A binder to this site on the M67 family metallopeptidase from Chloroflexota has to cover a largely nonpolar stretch of helix and loop while accommodating the charged side chains around it. Burying hydrocarbon is generally favorable, whereas taking water away from a charge is costly unless a polar partner replaces it.

Target sequence: MTNFYLNLGTYTEICSHAASQSSAEVCGLIGGCWKPFDRAAFGEQVISIPNIAAQPEVTFLMEPRAQVQAMTRFAKAGLDTIGIFHSHPKGMDRPSQTDIRECAYPDVIFLIVCPAIYAEWTAERPPTINGMVMTAWRIRNGEATAVTIKVSE

Starting binder, a minibinder of 68 residues: MISKDAKKREKEFLLRILKRQRQIVLRKYEDVYIKGNFSEESKKSLKEAIKDYKEEAKVFIEEIKELD

In silico complex, binder last:
């Protein structure tokens, strides 16, 4: 099982961005490094990207030029695109069937940011920031498998 | 400065995104025109997916050419 590492500053930035938008999904990309021998991924930079979906309250579509610009910034910093986040402002702490079925992003970790009151979580939950909590998932073969998020100061 | 390997990985990532977006369009097309789901919702969803694919492909293909 891969662990996904974020420092507290980055985790807080994503949660706060999501908390600022109670009526629409926010989204973006995480640049970082894979450490496969350690079964770990380290998120080092976050770039929020405009959601241009026709129904942004229930889905997301990242603006294409901003996506390319984010990937280029990661590449210039020596980082890979390792994660994608989006929020469920009134939804569950896991990917929807639509998220799973229409997943267009190969081999990245999917992070869901949702109000802590909707989280069905269990052990080792990451911190709640501005009322938001994050979960992480790997989507393969039409199935979502939970990934542990480790937040460090 | 982007390394040659990093350019290759970005190009492959963009192409895989486009391939999956095309598959989403094809599934929605099949739902409407093969399976006969003619609801306004299904037709609208297909139209939006086609528009999204076209806009994304234009941008991604331009970037892929610049990475070459």

The binder meets the target with two helices. Structures and outcomes alike are computed, so a prediction, not an experiment, settles each comparison.

## Round 1

Computed against the starting design, Ile24→Val is strongly negative for binding. Ile24, in the binder's first helix, rests against target Glu102, whereas the shorter valine only grazes Ala104. The binder shifts, losing the hydrogen bond from its Glu10 to target Thr72 and the salt bridge from its Arg16 to Asp107. Isoleucine may help seat the helix.

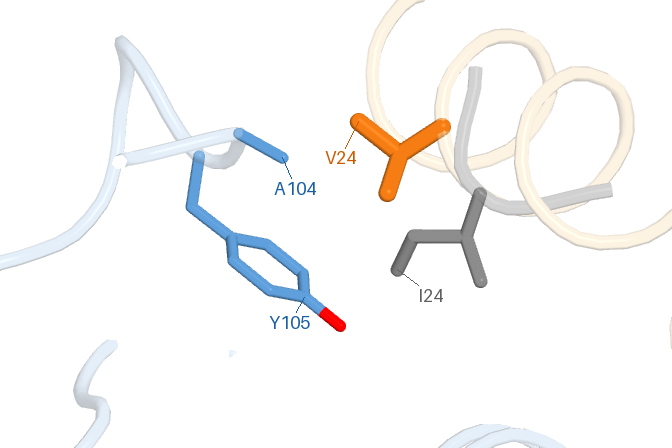
Ile24→Val near target Ala104 and Tyr105, with the old binder laid onto the new pose, the old side chain gray, the new one orange and target residues blue. Only one of the repeated predictions is pictured each time, with dashes for its possible hydrogen bonds; a bond that most other predictions lack is treated as absent in the text.

## Round 2

For Arg20→Lys, the direction of predicted binding is sharply downward. Arg20, in the first helix, lies against target Cys103 and Ala104 and hydrogen-bonds to the Cys103 backbone. The variant cannot be placed reliably, leaving the cause unclear, but positive charge alone evidently does not replace arginine here.

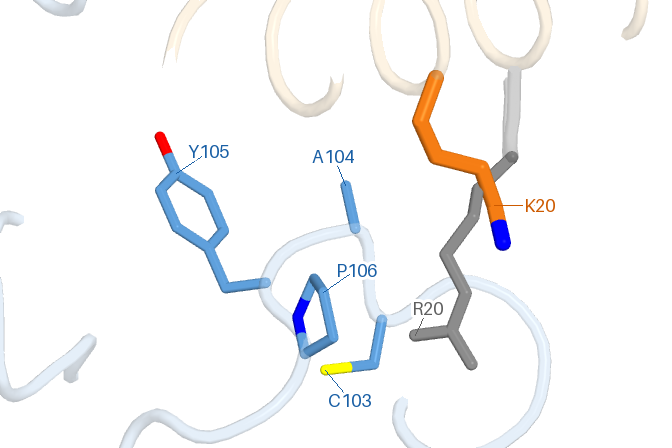
Arg20→Lys beside target Cys103, Ala104, Tyr105 and Pro106.

## Round 3

If the binder undergoes Arg9→Lys and Arg20→Asp, its complex is expected to form far less readily. Arg9, early in the first helix, originally pairs with target Asp80. Lysine keeps that charge, while aspartate reverses the charge at position 20. No dependable pose emerges, and the two effects cannot be separated.

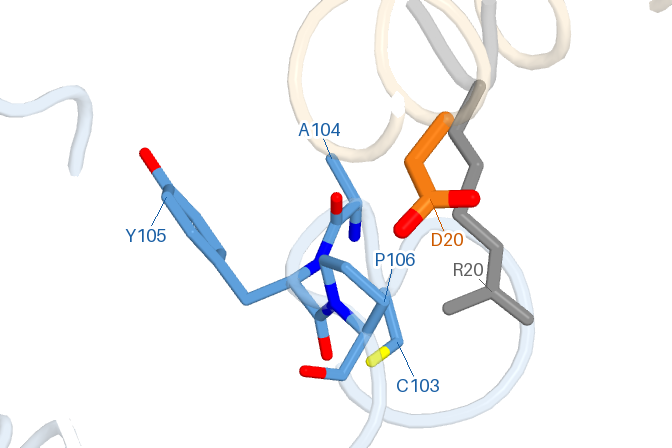
Arg20→Asp laid onto the earlier pose, near target Cys103 and Ala104.

## Round 4

Ile24→Tyr with Glu56→Asp computes as strongly negative for binding. Glu56, in the second helix, contacts target Pro64 and hydrogen-bonds to Gln67. Aspartate has less reach, and tyrosine adds bulk where isoleucine meets target Glu102. Either could be responsible, and the variant's placement is uncertain.

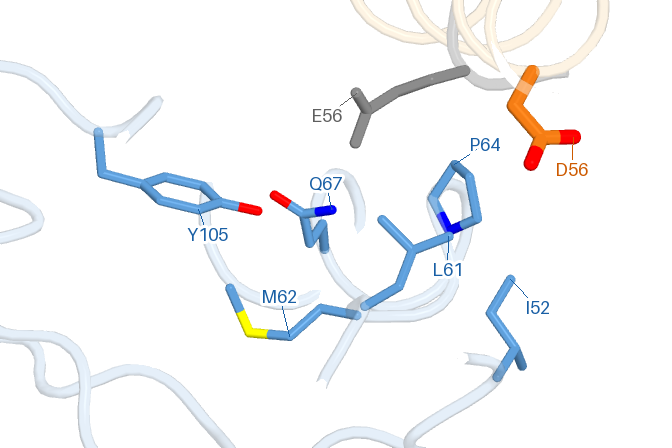
Glu56→Asp laid onto the earlier pose, near target Pro64 and Gln67.

## Round 5

Phe60→Tyr sends predicted binding steeply downward. This second-helix ring keeps its contacts with target Pro64 and Val68 and adds packing and a hydrogen bond to Gln67. The contacts do not explain the loss, although partly burying a hydroxyl may cost more than the new bond returns.

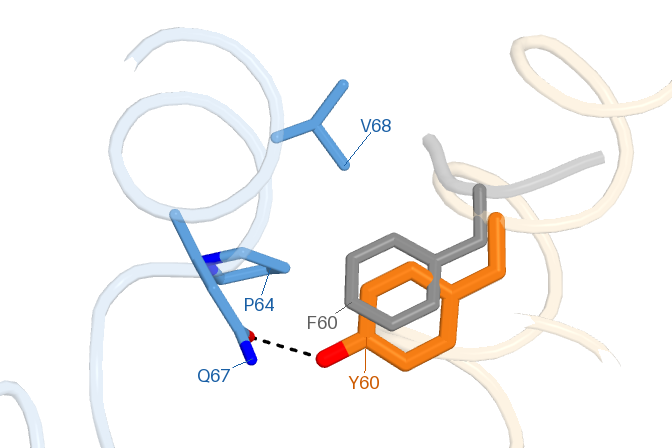
Phe60→Tyr with target Pro64, Gln67 and Val68.

## Round 6

With Glu56→Ser and Glu63→Lys, the complex is predicted to form more readily. Ser56 gives up the bond to target Gln67 and only brushes Pro64. Lys63, further along the second helix, keeps the contact with target Val68 and adds a hydrogen bond to Thr72, while binder Val59 also reaches Val68. Removing two carboxylates from a mostly nonpolar surface may help, though neither mutation is tested alone. Both are carried forward in the best design so far.

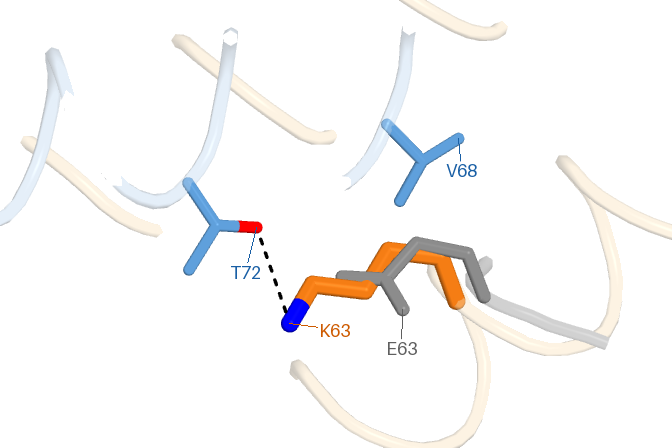
Glu63→Lys with target Val68 and Thr72.

## Round 7

Computed against the best design so far, Ile2→Tyr with Glu10→Asn is flat for binding. In the binder's opening loop, Tyr2 retains contact with target Ala75 and Lys76 and adds Thr72. Asn10 stays on target Met71, exchanging a hydrogen bond to Thr72 for one to the Met71 backbone. Binder Met1 gains a backbone bond to target Lys76, but binder Phe13 and Val59 lose some packing, so the changes may cancel. Neither mutation is kept.

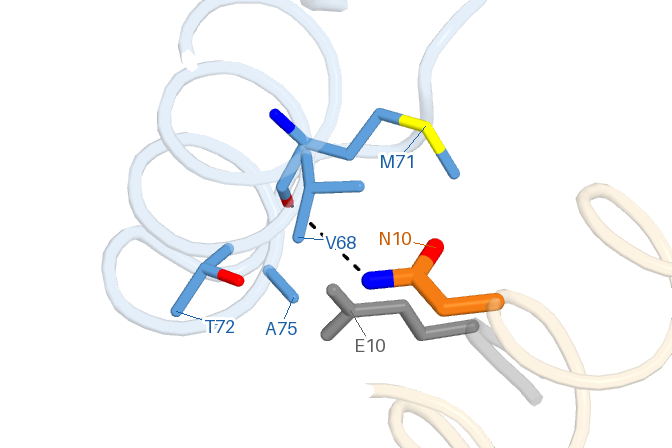
Glu10→Asn near target Met71 and Thr72.

## Round 8

For Asp52→Tyr with Phe60→Gln, modelled binding falls sharply. The original second-helix residues touch target Leu61 and Val68, respectively, and the variant has no trustworthy pose. A polar amide plausibly suits valine less than a phenyl ring does, but the bulky tyrosine could also contribute.

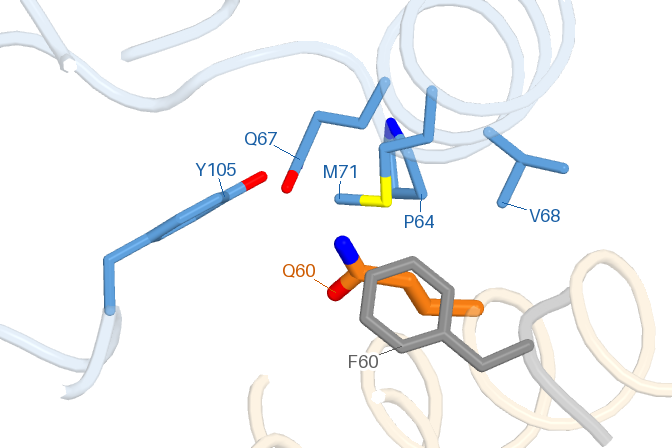
Phe60→Gln laid onto the earlier pose, near target Pro64, Val68 and Met71.

## Round 9

If the binder takes Glu55→Val and Phe60→Asn, the complex is expected to form less readily. Position 55 loses its faint contact with target Pro64. Asn60 leaves target Val68 and hydrogen-bonds to the Ala75 backbone as the binder adopts a different pose, perhaps because the ring no longer holds it in place.

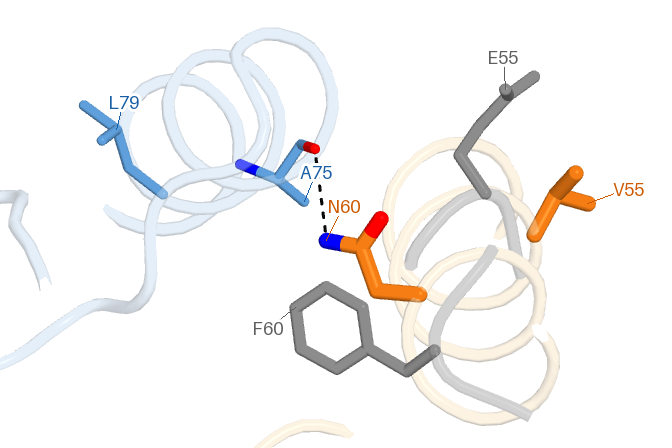
Phe60→Asn and Glu55→Val with target Ala75 and Leu79, the old binder laid onto the new pose.

## Round 10

The computed effect of Ile2→Asp on binding is neutral. Aspartate lets go of target Ala75 and Lys76 and finds no lasting partner, while binder Ile17 replaces Glu10 in packing against target Met71. The contacts of this loop side chain appear dispensable, though the mutation is not adopted.

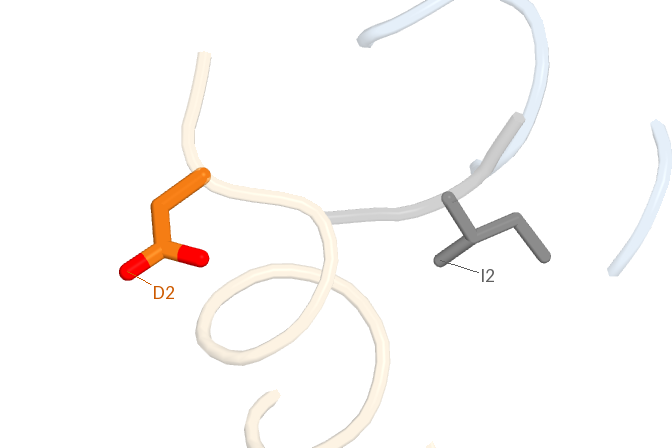
Ile2→Asp, with the old binder laid onto the new pose and no target residue near enough to draw.

## Round 11

Glu55→Lys with Phe60→Ile drives predicted binding far downward. Neither new side chain holds a contact, where their predecessors meet target Pro64 and Val68. The binder shifts, and its first helix loses contacts with target Met71, Tyr105 and Asp107. Nonpolar character alone may be insufficient at position 60, although the charge reversal at 55 confounds that reading.

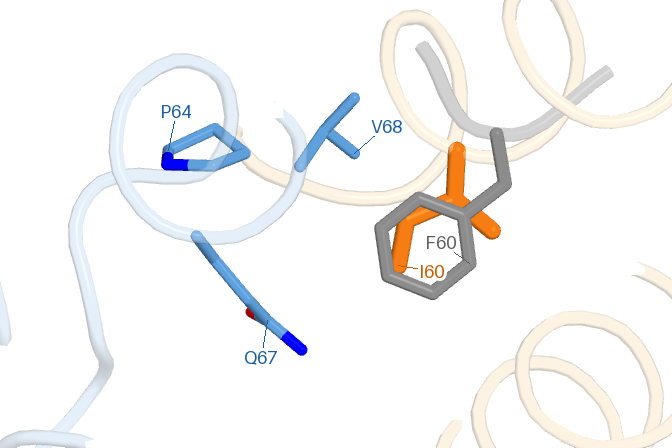
Phe60→Ile with target Pro64, Gln67 and Val68.

## Round 12

After Ile17→Val, the modelled complex forms less readily. This first-helix position still meets target Tyr105 and adds Ala104, and binder Arg20 gains a bond to the target Arg101 backbone. Binder Phe13, however, loses target Pro106. Isoleucine's extra carbon may support a closer fit against this target loop.

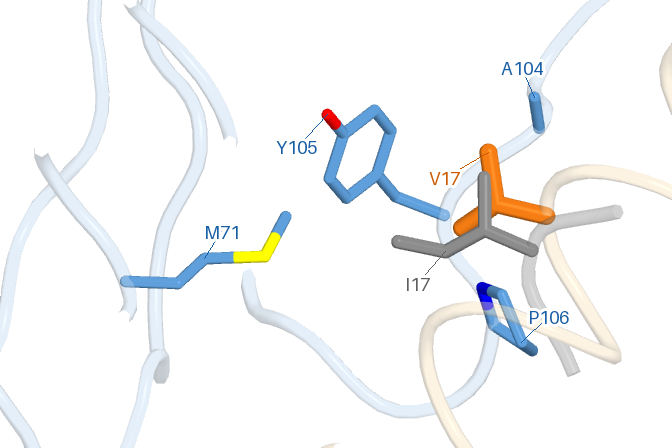
Ile17→Val with target Met71, Ala104, Tyr105 and Pro106.

## Round 13

Arg16→Leu with Lys63→Pro computes as strongly negative for binding. Leu16 touches target Tyr105 in place of Pro106 and cannot form the salt bridge to Asp107. Pro63 keeps target Val68 but loses the Thr72 bond. Binder Glu62 also parts from target Arg65, and Phe13 from Pro106. Both lost charge pairing and proline's tendency to disrupt helices are plausible causes.

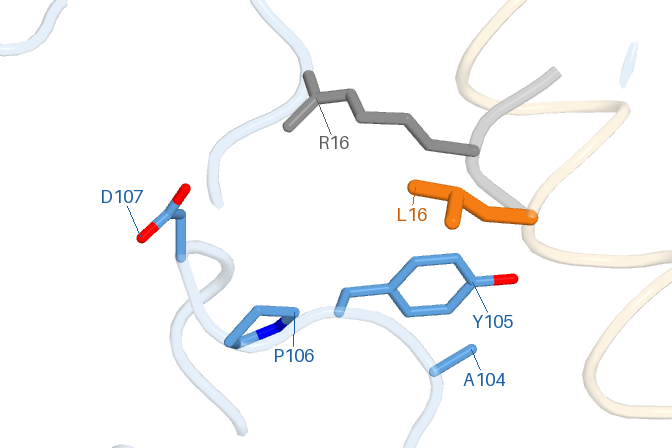
Arg16→Leu with target Tyr105, Pro106 and Asp107.

## Round 14

For Arg27→Lys with Glu55→Val, the direction of predicted binding is downward. Lys27, in the first helix, loses arginine's marginal contact with target Arg101, while Val55 settles against Pro64. Binder Arg20 gains a bond to the Arg101 backbone, and Phe13 loses target Tyr105. These small changes point to no single cause.

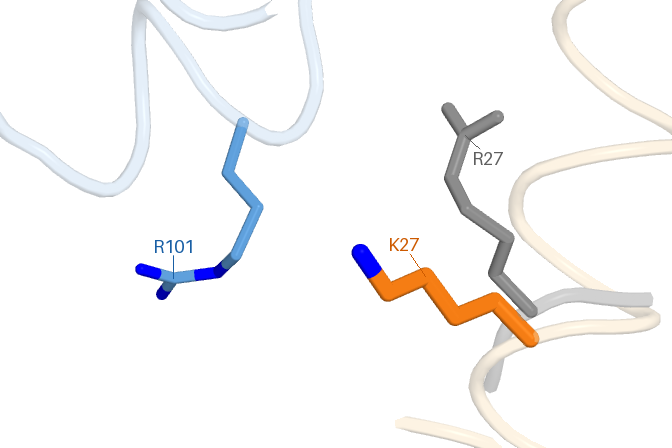
Arg27→Lys beside target Arg101.

## Round 15

If the binder undergoes Glu10→Leu, its complex is predicted to form more readily. Leucine keeps the first helix against target Met71 and gives up the hydrogen bond to Thr72. A hydrocarbon side chain probably suits methionine better than a carboxylate that must shed water. Leu10 joins Ser56 and Lys63 in the best design so far.

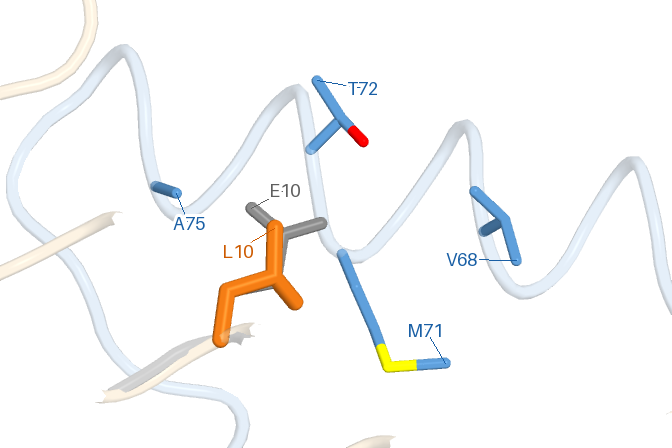
Glu10→Leu with target Val68, Met71, Thr72 and Ala75.

## Round 16

Computed against this updated design, Val59→Ile is flat for binding. Both side chains lie on target Pro64, Arg65 and Val68, so the second helix seems to have room for the added carbon but no use for it. Valine stays.

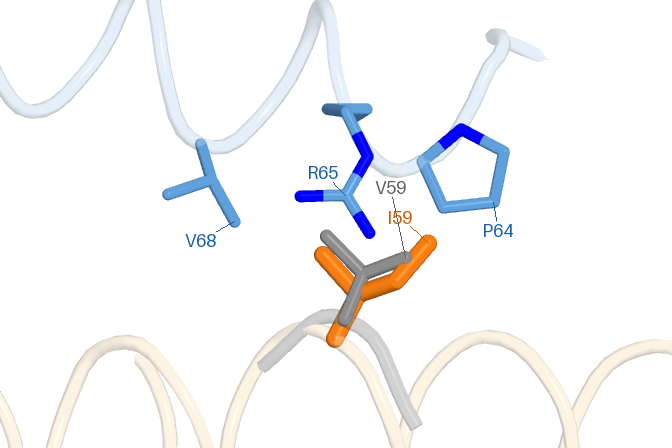
Val59→Ile with target Pro64, Arg65 and Val68.

## Round 17

Arg20→Gly moves predicted binding in neither direction. By now Arg20 rests on target Ala104 without its earlier bond to Cys103, and glycine only skims Ala104. Binder Ile24 and Phe60 gain packing, while Phe13 and Leu14 lose some. The contrast with lysine in round 2 suggests that this position's role depends on the rest of the binder, or on the particular replacement. Arginine is retained.

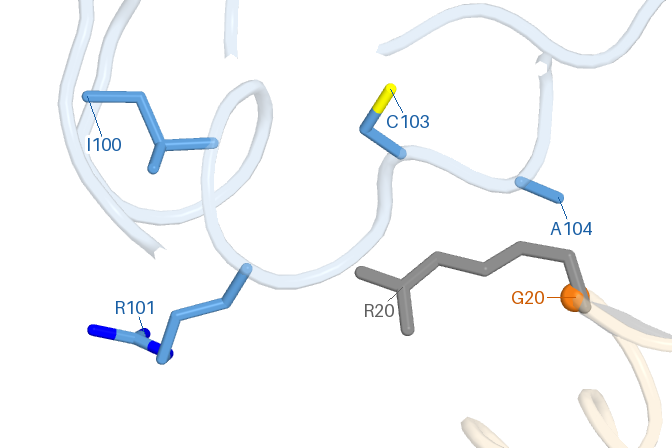
Arg20→Gly near target Arg101, Cys103 and Ala104.

## Round 18

With Asp52→Met, the complex is expected to form about as readily. Position 52 moves from target Leu61 to Pro64, while binder Glu48 takes over Leu61 and hydrogen-bonds to the target Ala54 backbone. The contacts seem to be redistributed without net benefit, and the mutation is not kept.

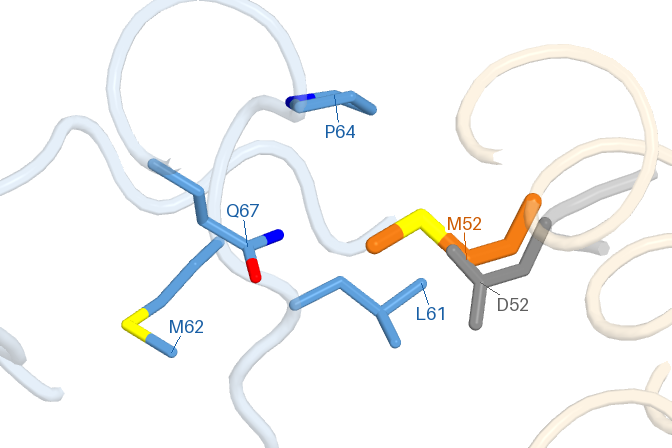
Asp52→Met near target Leu61 and Pro64.

## The resulting design

The best design overall carries Glu10→Leu, Glu56→Ser and Glu63→Lys. Its predicted binding is far better than that of the starting design, and its interface is modelled with confidence.

Final sequence: MISKDAKKRLKEFLLRILKRQRQIVLRKYEDVYIKGNFSEESKKSLKEAIKDYKESAKVFIEKIKELD

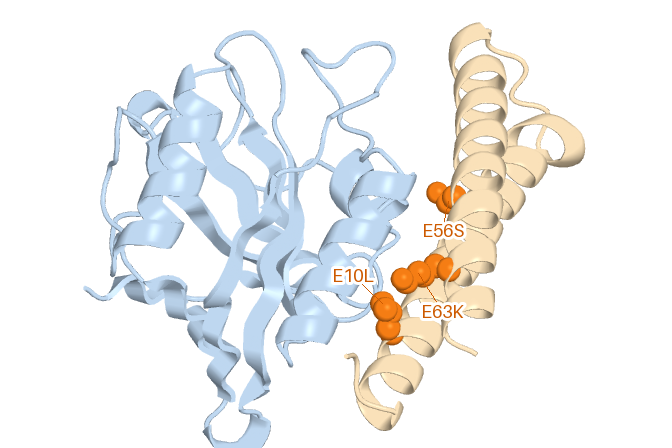
The whole final complex, with the target pale blue, the binder pale orange and the mutated side chains Leu10, Ser56 and Lys63 as orange spheres.

## What the target wants

The predictions favor a nonpolar core. Binder Leu10, Phe13 and Leu14 gather around target Met71, with Phe13 also reaching Thr81, Tyr105, Pro106 and Val108. Binder Ile17 meets target Tyr105 and Ile24 meets Glu102, and both fare better than valine. On the second helix, target Val68 is well served by valine or isoleucine at binder position 59 and phenylalanine at 60. Every variant replacing Phe60 fares worse, although only tyrosine is tested alone.

Around this core, binder Arg9, Arg16, Lys28 and Glu62 pair with target Asp80, Asp107, Glu102 and Arg65, respectively, though no round isolates their value. Where glutamate has no opposite charge to meet, the predictions favor replacing it: leucine at binder position 10, and serine at 56 together with lysine at 63. Binder positions 2 and 52 tolerate some change, and 20 accepts glycine in the final background.

The predictions argue against shortening the interface isoleucines, altering the Phe60 ring, or combining loss of the Arg16 salt bridge with a proline in the second helix. They favor well-fitted nonpolar side chains at binder positions 10 and 60, even over polar ones that offer an extra hydrogen bond.